# Nanobody mutations against a cupin domain-containing protein

The target is a cupin domain-containing protein from Pseudomonadota, and the sequence shown may be one domain of it. The binder is a nanobody. Residues in both chains are numbered sequentially along the sequences as shown.

Target sequence: MPFFNLDDMPPAFVTPAHSTAHGCLVSGSGIEVGVFSYKAGQGAREHFHPQEQILVVLEGVARFTLNGETHEMGPRRAVVVPPMLPHRLEAVTDVTVVSSKTMIDGVGHRIG

Starting nanobody sequence: EVQLVESGGGLVQAGGSLRLSCVASGITFETRQLAWYRQPPGNERDWVATIFRTRIRYADSVKGRFTVSRDNAKNTLYLQMNSLEPEDTATYYCWDQDNGIWGQGTLVTVSS

Structure prediction before any mutation:
């Protein structure tokens, strides 16, 4: 079924080797979208992946570093992460984001 | 146990070339998400390049001058550095992202 209710999906840690992102994923053939939360003081350590990623902050404030530049991102701010470019996220407050990634060899967000 | 050992550093004149090696034990490099970083004297560590399978990305400061390659039979990652500048002076490290393992580094000094 192509229709989803995220409230019916059990949340999980998405990339526990790299982050504290916790939430749900909807996976298509070419794109995967997740809605994740991070608790204040947590986030994603510096990492890279072959999937292009677009991340939009829905609630809270994150400090996002990409290519050596750090920006505070509040609600309705977005970042494009090109393939293979190192990045990190620090949750300044509790943060909720929407994250989209390309699917490569059946893998989107779950890179480990 | 994963271990990474860098070699090939040394003193070189500006405009010169060096080839660095990173030899791995305990992993097969072919499927690993690997990177080169460097730490200039008295400064924080900077990203140089990332590699995953056939995908490679370079920092803007080295693009066109540095080339990453991999020899899977020797389990070795290479960094060919051409047209070296004094600003390239740093200790160079290889990194295995999945294990969070750094090598001990190899010092490159570029004299003017």
């Amino acid at each position: 079924m192509p229709f989803f209710n995220l409230d019916d999906m059990p949340p999980a840690f998405v990339t526990p080797a790299h982050s504290t992102a916790h939430g749900c994923l909807v996976s298509g053939s070419g794109i995967e979208v997740g809605v994740f939360s991070y608790k204040a003081g947590q986030g994603a350590r510096e990492h890279f992946h072959p999937q292009e990623q677009i991340l939009v902050v829905l609630e809270g404030v994150a400090r996002f570093t990409l290519n050596g530049e750090t920006h505070e991102m509040g609600p309705r701010r977005a970042v494009v992460v090109p393939p293979m470019l190192p990045h990190r996220l620090e949750a300044v407050t509790d943060v909720t984001v929407v994250s989209s990634k390309t699917m490569i060899d059946g893998v989107g967000h779950r890179i480990g | 146990e994963v271990q990474l050992v860098e070699s090939g550093g040394g003193l070189v004149q500006a405009g010169g070339s060096l080839r660095l090696s990173c030899v791995a034990s305990g992993i097969t490099f072919e499927t690993r998400q690997l990177a080169w970083y460097r730490q200039p004297p008295g400064n924080e560590r900077d990203w140089v390049a990332t590699i995953f399978r056939t995908r490679i990305r370079y920092a803007d400061s080295v693009k066109g001058r540095f080339t990453v390659s991999r020899d899977n039979a020797k389990n070795t990652l290479y960094l060919q550095m051409n047209s070296l500048e004094p600003e390239d002076t740093a200790t160079y490290y290889c990194w295995d992202q999945d294990n969070g393992i750094w090598g001990q580094g190899t010092l490159v000094t570029v004299s003017s």

The structures and binding outcomes reported here are all computed by a prediction model; none is measured.

## Trial 1: tyrosine in place of Arg57

The first trial puts tyrosine in place of Arg57, in CDR2 of the nanobody. The mutation is predicted to be severely damaging, and the template stays unchanged. In the template, the Arg57 side chain hydrogen-bonds to the backbone of the target's Pro83 and lies against Met84 and Leu85. With tyrosine, the model no longer settles on a confident placement of the nanobody, so no replacement contacts can be read. The likely cause is the loss of arginine's polar link to the Pro83 backbone.

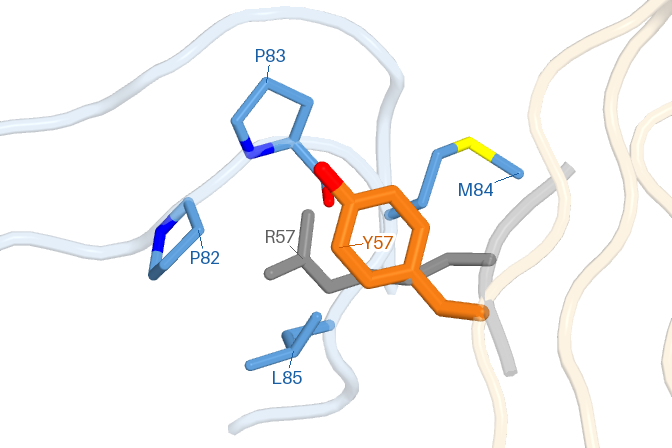
Tyrosine in place of Arg57 (new side chain orange, old one gray), with target residues Pro82, Pro83, Met84 and Leu85 in blue. Dashes in these pictures mark polar contacts in a single prediction; the description keeps to bonds found in a majority of the models.

## Trial 2: tyrosine in place of Gly100

Here tyrosine takes the place of Gly100 in CDR3. Predicted affinity rises, and the mutant becomes the template. Gly100 makes no steady contact with the target. Tyr100 packs on the target's His18 and Arg45, and its side chain hydrogen-bonds to His18 and to the backbone of Glu46. Elsewhere, the nanobody's Trp47 gains a contact with target Asn67. Glycine has no side chain to offer, so the gain probably comes from adding a group that is both aromatic and polar.

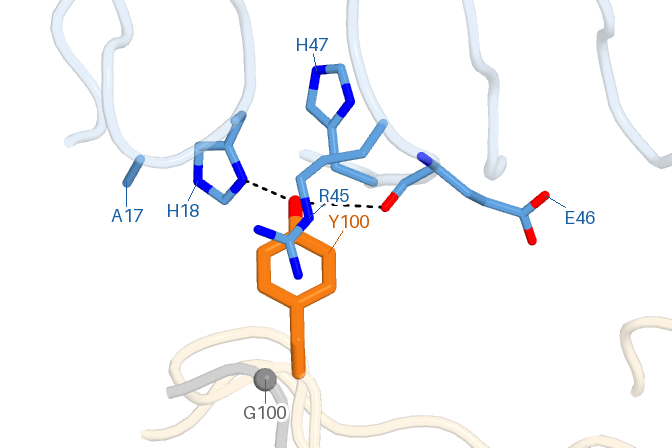
Tyrosine in place of Gly100, with target residues Ala17, His18, Arg45, Glu46 and His47.

## Trial 3: glycine in place of Trp95

Glycine replaces Trp95, another CDR3 residue. The mutant ranks far worse, and the template is kept. Trp95 packs its large aromatic side chain on the target's Phe48. The glycine mutant has no confidently predicted binding position, which leaves no contacts to compare. Removing so much nonpolar surface next to Phe48 plausibly accounts for the fall.

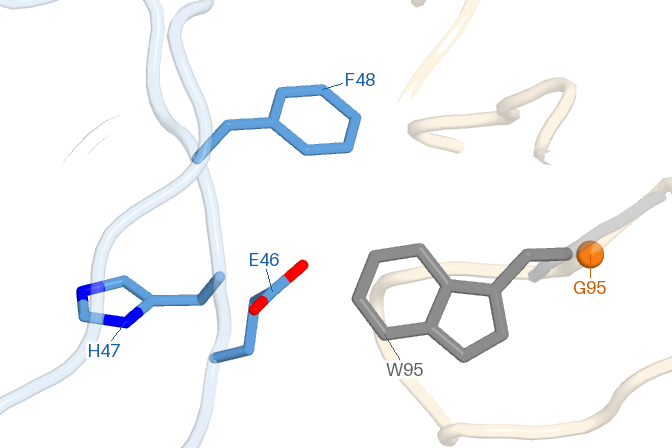
Glycine in place of Trp95, laid over the pose of the earlier design, with target residues Glu46, His47 and Phe48.

## Trial 4: tyrosine in place of Thr50

Tyrosine now stands in place of Thr50 in CDR2. This is expected to reduce affinity greatly, so the mutation is not carried forward. Thr50 is a small residue that touches target residues Phe48, Met84 and Pro86, while its side chain hydrogen-bonds to the backbone of Met84. Once tyrosine is present, the model cannot place the nanobody with confidence. Tyrosine is much larger than threonine, and it may simply be too big for this position.

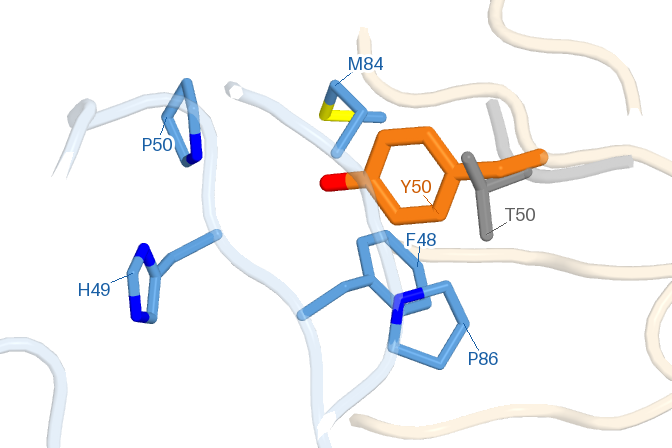
Tyrosine in place of Thr50, laid over the pose of the earlier design, with target residues Phe48, His49, Pro50, Met84 and Pro86.

## Trial 5: arginine in place of Gln33

Arginine replaces Gln33 in CDR1. The mutant ranks better than the template and takes its place. Gln33 packs on the target's Phe48. Arg33 keeps that contact, and its side chain adds a hydrogen bond to the backbone of target Ile111. Arginine's longer side chain probably helps it make this extra polar contact.

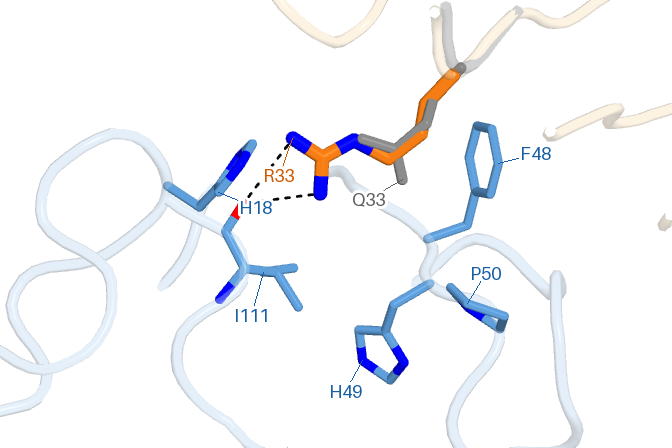
Arginine in place of Gln33, with target residues His18, Phe48, His49, Pro50 and Ile111.

## Trial 6: isoleucine in place of Tyr100

This trial returns to CDR3, with isoleucine in place of Tyr100. Predicted affinity falls, and the template retains its tyrosine. Tyr100 hydrogen-bonds to His18 and to the backbone of Glu46, and it packs on His18 and Arg45. Of these contacts, Ile100 keeps only the packing on Arg45. An isoleucine side chain is purely nonpolar, so it cannot supply either hydrogen bond, which is a reasonable explanation for the loss.

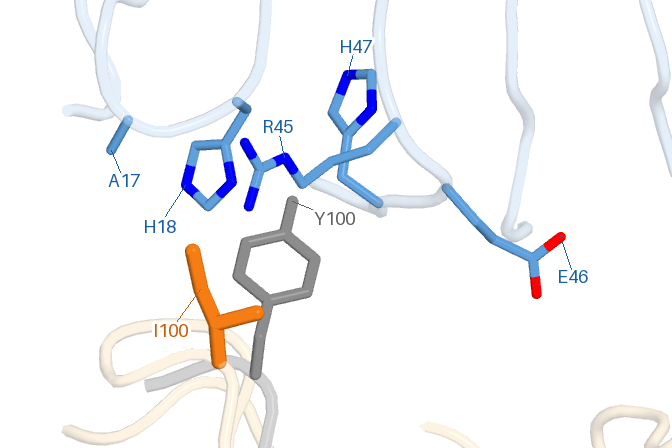
Isoleucine in place of Tyr100, with target residues Ala17, His18, Arg45, Glu46 and His47.

## Trial 7: leucine in place of Gln97

Leucine takes the place of Gln97, also in CDR3. The change is predicted to be highly damaging, and the template does not move. Gln97 packs on His18, His47 and Phe48 of the target, and its side chain hydrogen-bonds to the Phe48 backbone. The leucine mutant yields no binding pose that the model trusts. Leucine is close to glutamine in size but lacks its polar amide, so the missing hydrogen bond is the probable weakness.

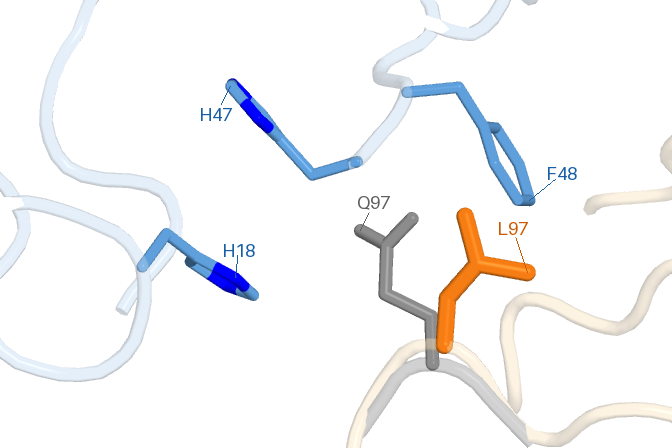
Leucine in place of Gln97, laid over the pose of the earlier design, with target residues His18, His47 and Phe48.

## Trial 8: methionine in place of Ile51 and Phe52

Two neighboring CDR2 residues change together, with methionine in place of both Ile51 and Phe52. The pair ranks worse, and neither mutation is kept. Residue 51 is only marginally in contact with target Phe48 and Met84, both before and after. Residue 52 packs on Pro50 and Met84 in either form. The listed contacts therefore do not explain the result. Losing the aromatic ring at position 52 may contribute, but the trial cannot separate the two mutations.

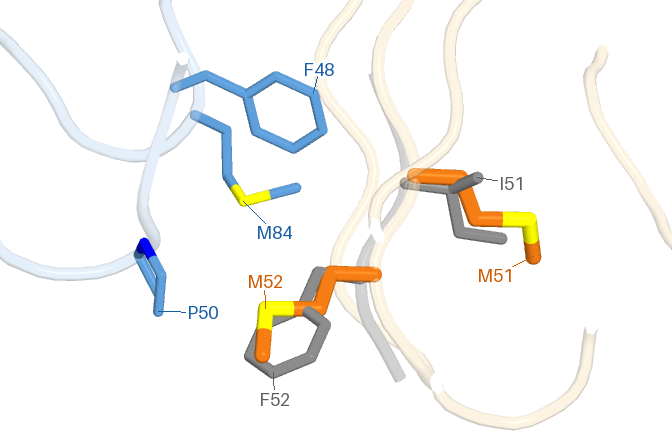
Methionine in place of Ile51 and Phe52, with target residues Phe48, Pro50 and Met84.

## Trial 9: isoleucine in place of Leu34

Isoleucine replaces Leu34 in CDR1. It is expected to reduce affinity, and the template keeps its leucine. Both side chains have only slight contact with the target's Phe48, and both are nonpolar and of equal size. Nothing in the contacts accounts for the poorer ranking.

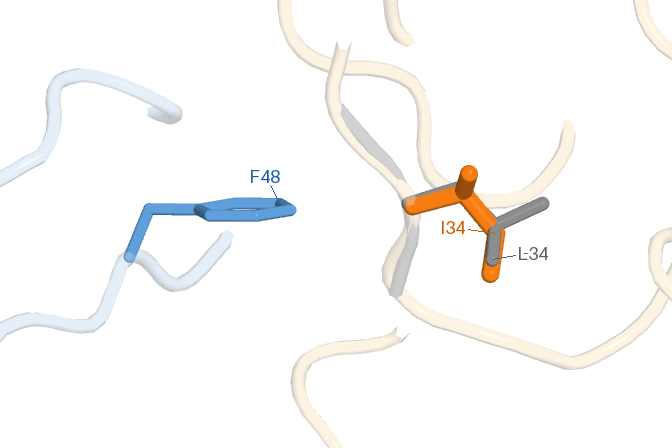
Isoleucine in place of Leu34, with target residue Phe48.

## Trial 10: valine in place of Arg57, glutamine in place of Trp95

This double mutant carries valine in place of Arg57 and glutamine in place of Trp95. Predicted affinity falls sharply, and the template is unchanged. The template's Arg57 hydrogen-bonds to the Pro83 backbone and packs on Met84 and Leu85, while its Trp95 packs on Phe48. The double mutant has no confident predicted pose, so the fate of each contact is unknown. Valine cannot make arginine's hydrogen bond, and glutamine has no aromatic ring; either change, or both, could be responsible.

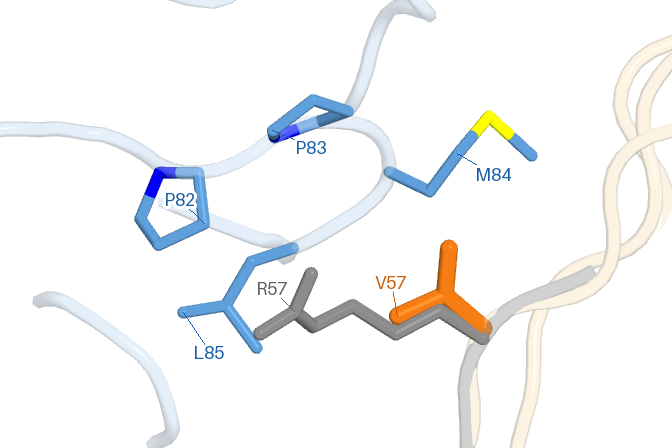
Valine in place of Arg57, laid over the pose of the earlier design, with target residues Pro82, Pro83, Met84 and Leu85.

## Trial 11: serine in place of Arg33, lysine in place of Arg57

Serine replaces Arg33 while lysine replaces Arg57. Together they rank far worse than the template, which remains in force. Ser33 still packs on Phe48 but loses the hydrogen bond to the Ile111 backbone. Lys57 still packs on Met84, yet it loses both the hydrogen bond to the Pro83 backbone and the contact with Leu85. Lysine retains arginine's positive charge, which suggests that charge alone is not enough at position 57. The share of each mutation remains unresolved.

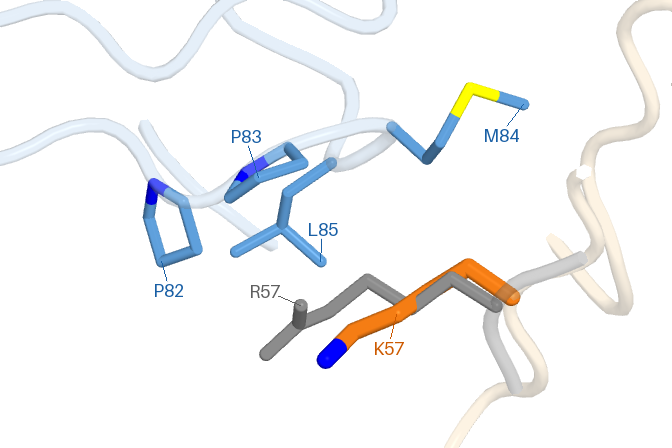
Lysine in place of Arg57, with target residues Pro82, Pro83, Met84 and Leu85.

## Trial 12: leucine in place of Ala35, valine in place of Thr50

Leucine in CDR1 takes the place of Ala35, and valine in CDR2 that of Thr50. The combination is predicted to be strongly damaging and is not adopted. Leu35 packs on Phe48, where Ala35 has only a slight contact. Val50 keeps the packing on Phe48, Met84 and Pro86 but gives up the hydrogen bond to the Met84 backbone. Further away, Trp47 loses Asn67, Trp95 loses Phe48, and Tyr100 loses its hydrogen bond to the Glu46 backbone. The extra bulk at position 35 may disturb the fit, although the lost hydrogen bond at position 50 is an equally open explanation.

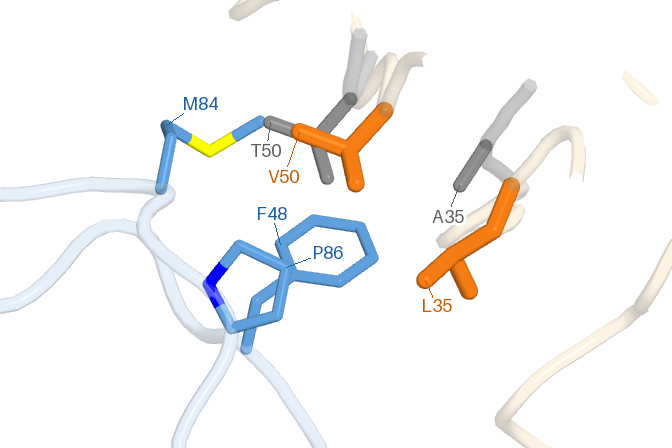
Valine in place of Thr50 and leucine in place of Ala35, with target residues Phe48, Met84 and Pro86.

## Trial 13: glycine in place of Arg33, phenylalanine in place of Arg55

Glycine replaces Arg33 in CDR1, and phenylalanine replaces Arg55 in CDR2. The pair is predicted to be advantageous, and both mutations enter the template. Gly33 has little contact with Phe48 and no longer reaches the Ile111 backbone. Phe55 packs on the same target residues as Arg55 did: Pro50, Met84 and Ile104. Elsewhere, the nanobody's Arg53 forms a salt bridge with target Asp105 and Trp95 gains packing on Glu46, while Tyr37 loses its packing on Glu46. An aromatic side chain plausibly suits the largely nonpolar surroundings of position 55, but the trial does not show which mutation brings the gain.

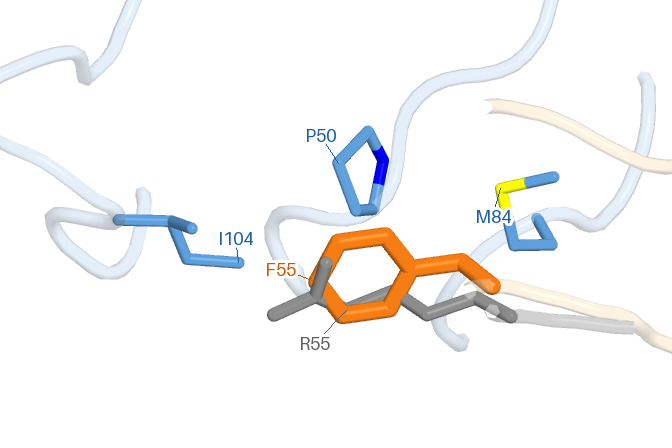
Phenylalanine in place of Arg55, with target residues Pro50, Met84 and Ile104.

## Trial 14: valine in place of Ile51

Valine stands in place of Ile51 in CDR2. The mutation is predicted to be tolerated, with a ranking about equal to the template's, and it is not carried forward. Both residues have only marginal contact with the target's Phe48 and Met84. Valine is slightly smaller but equally nonpolar, which fits the absence of any clear change.

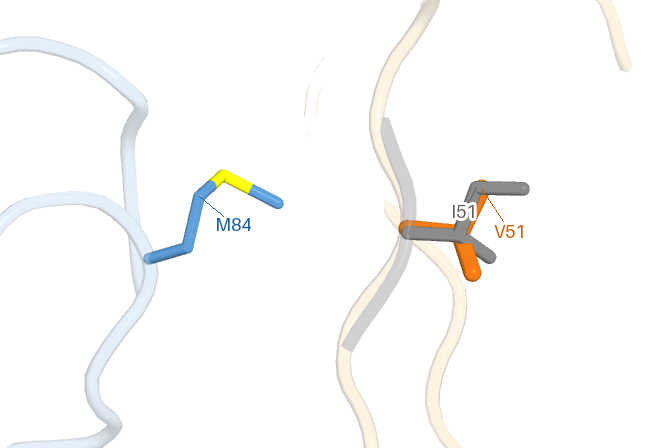
Valine in place of Ile51, with target residue Met84.

## Trial 15: phenylalanine in place of Arg57

Phenylalanine now replaces Arg57 on its own. Affinity is expected to drop steeply, and arginine stays in the template. Phe57 packs on target Pro83 and Met84, but the hydrogen bond to the Pro83 backbone and the contact with Leu85 are gone. Nonpolar packing evidently does not make up for the lost polar contact in the prediction.

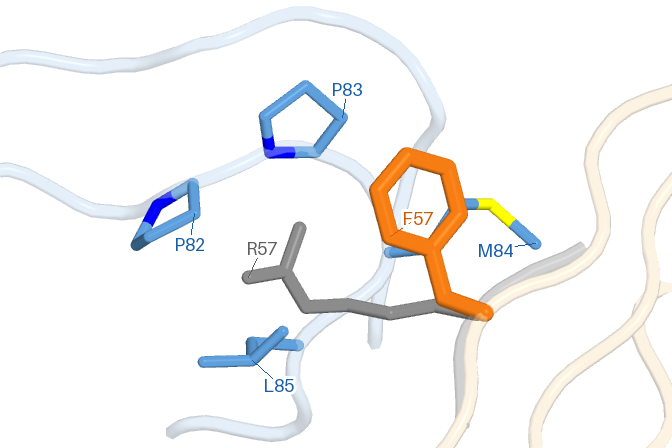
Phenylalanine in place of Arg57, with target residues Pro82, Pro83, Met84 and Leu85.

## Trial 16: tyrosine in place of Phe55

Tyrosine takes the place of Phe55 in CDR2. Predicted affinity is essentially unchanged, and the template keeps phenylalanine. Both residues pack on Pro50, Met84 and Ile104. The shared aromatic ring probably matters more here than tyrosine's additional hydroxyl group.

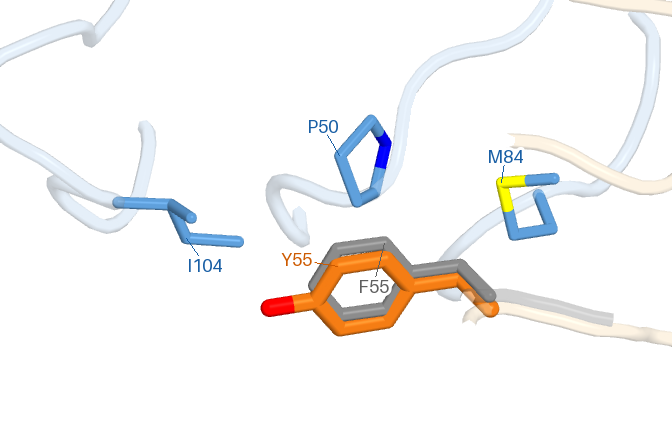
Tyrosine in place of Phe55, with target residues Pro50, Met84 and Ile104.

## The overall best design

The best design is the template from trial 13. It differs from the starting nanobody by glycine in place of Gln33, phenylalanine in place of Arg55 and tyrosine in place of Gly100. It ranks far better than the start, and its interface is predicted with confidence.

Best nanobody sequence: EVQLVESGGGLVQAGGSLRLSCVASGITFETRGLAWYRQPPGNERDWVATIFRTFIRYADSVKGRFTVSRDNAKNTLYLQMNSLEPEDTATYYCWDQDNYIWGQGTLVTVSS

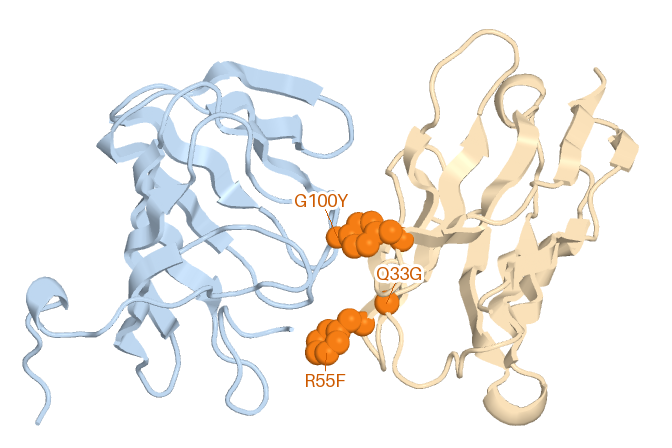
The whole complex of the final design, with the target in pale blue, the nanobody in pale orange, and the side chains that differ from the start as orange spheres.

## What this target wants from a binder

The predictions favor a nanobody that combines nonpolar packing with side-chain hydrogen bonds to the target's loop backbones. Arg57 is the clearest example. Tyrosine and phenylalanine each rank far worse there on their own, as do valine and lysine in double mutants. The position appears to need arginine's hydrogen bond to Pro83 as well as its packing.

Position 50 favors a small, polar threonine. Tyrosine alone is strongly unfavorable, and valine fares badly alongside leucine at position 35. Position 97 favors glutamine, whose amide reaches the Phe48 backbone; nonpolar leucine is a poor substitute. Position 95 favors the broad aromatic surface of tryptophan against Phe48. Glycine fails there alone, and glutamine fails in a pair.

At position 100, tyrosine outranks both glycine and isoleucine, which supports a side chain that is aromatic and polar at once, near His18, Arg45 and Glu46. Position 55 accepts phenylalanine or tyrosine equally well beside Pro50, Met84 and Ile104. The advantage of an aromatic residue over arginine is less certain, because that change arrives together with glycine at position 33.

Position 33 seems more permissive. Arginine improves on glutamine, yet glycine is also acceptable when paired with Phe55. At position 51, valine is tolerated. Methionine at both 51 and 52 is unfavorable, so keeping Phe52 is the cautious choice. Leu34 is also best left alone, though the contacts do not show why.

Arg53, Tyr37 and Trp47 are never mutated, so their importance is inferred only from their contacts: a salt bridge with Asp105, a hydrogen bond to Glu46, and packing on Asn67, Leu85 and Pro86. Overall, the predictions advise against trading the hydrogen-bonding side chains at positions 50, 57, 97 and 100 for purely nonpolar ones, against stripping the aromatic surface from position 95, and against forcing bulk into position 50.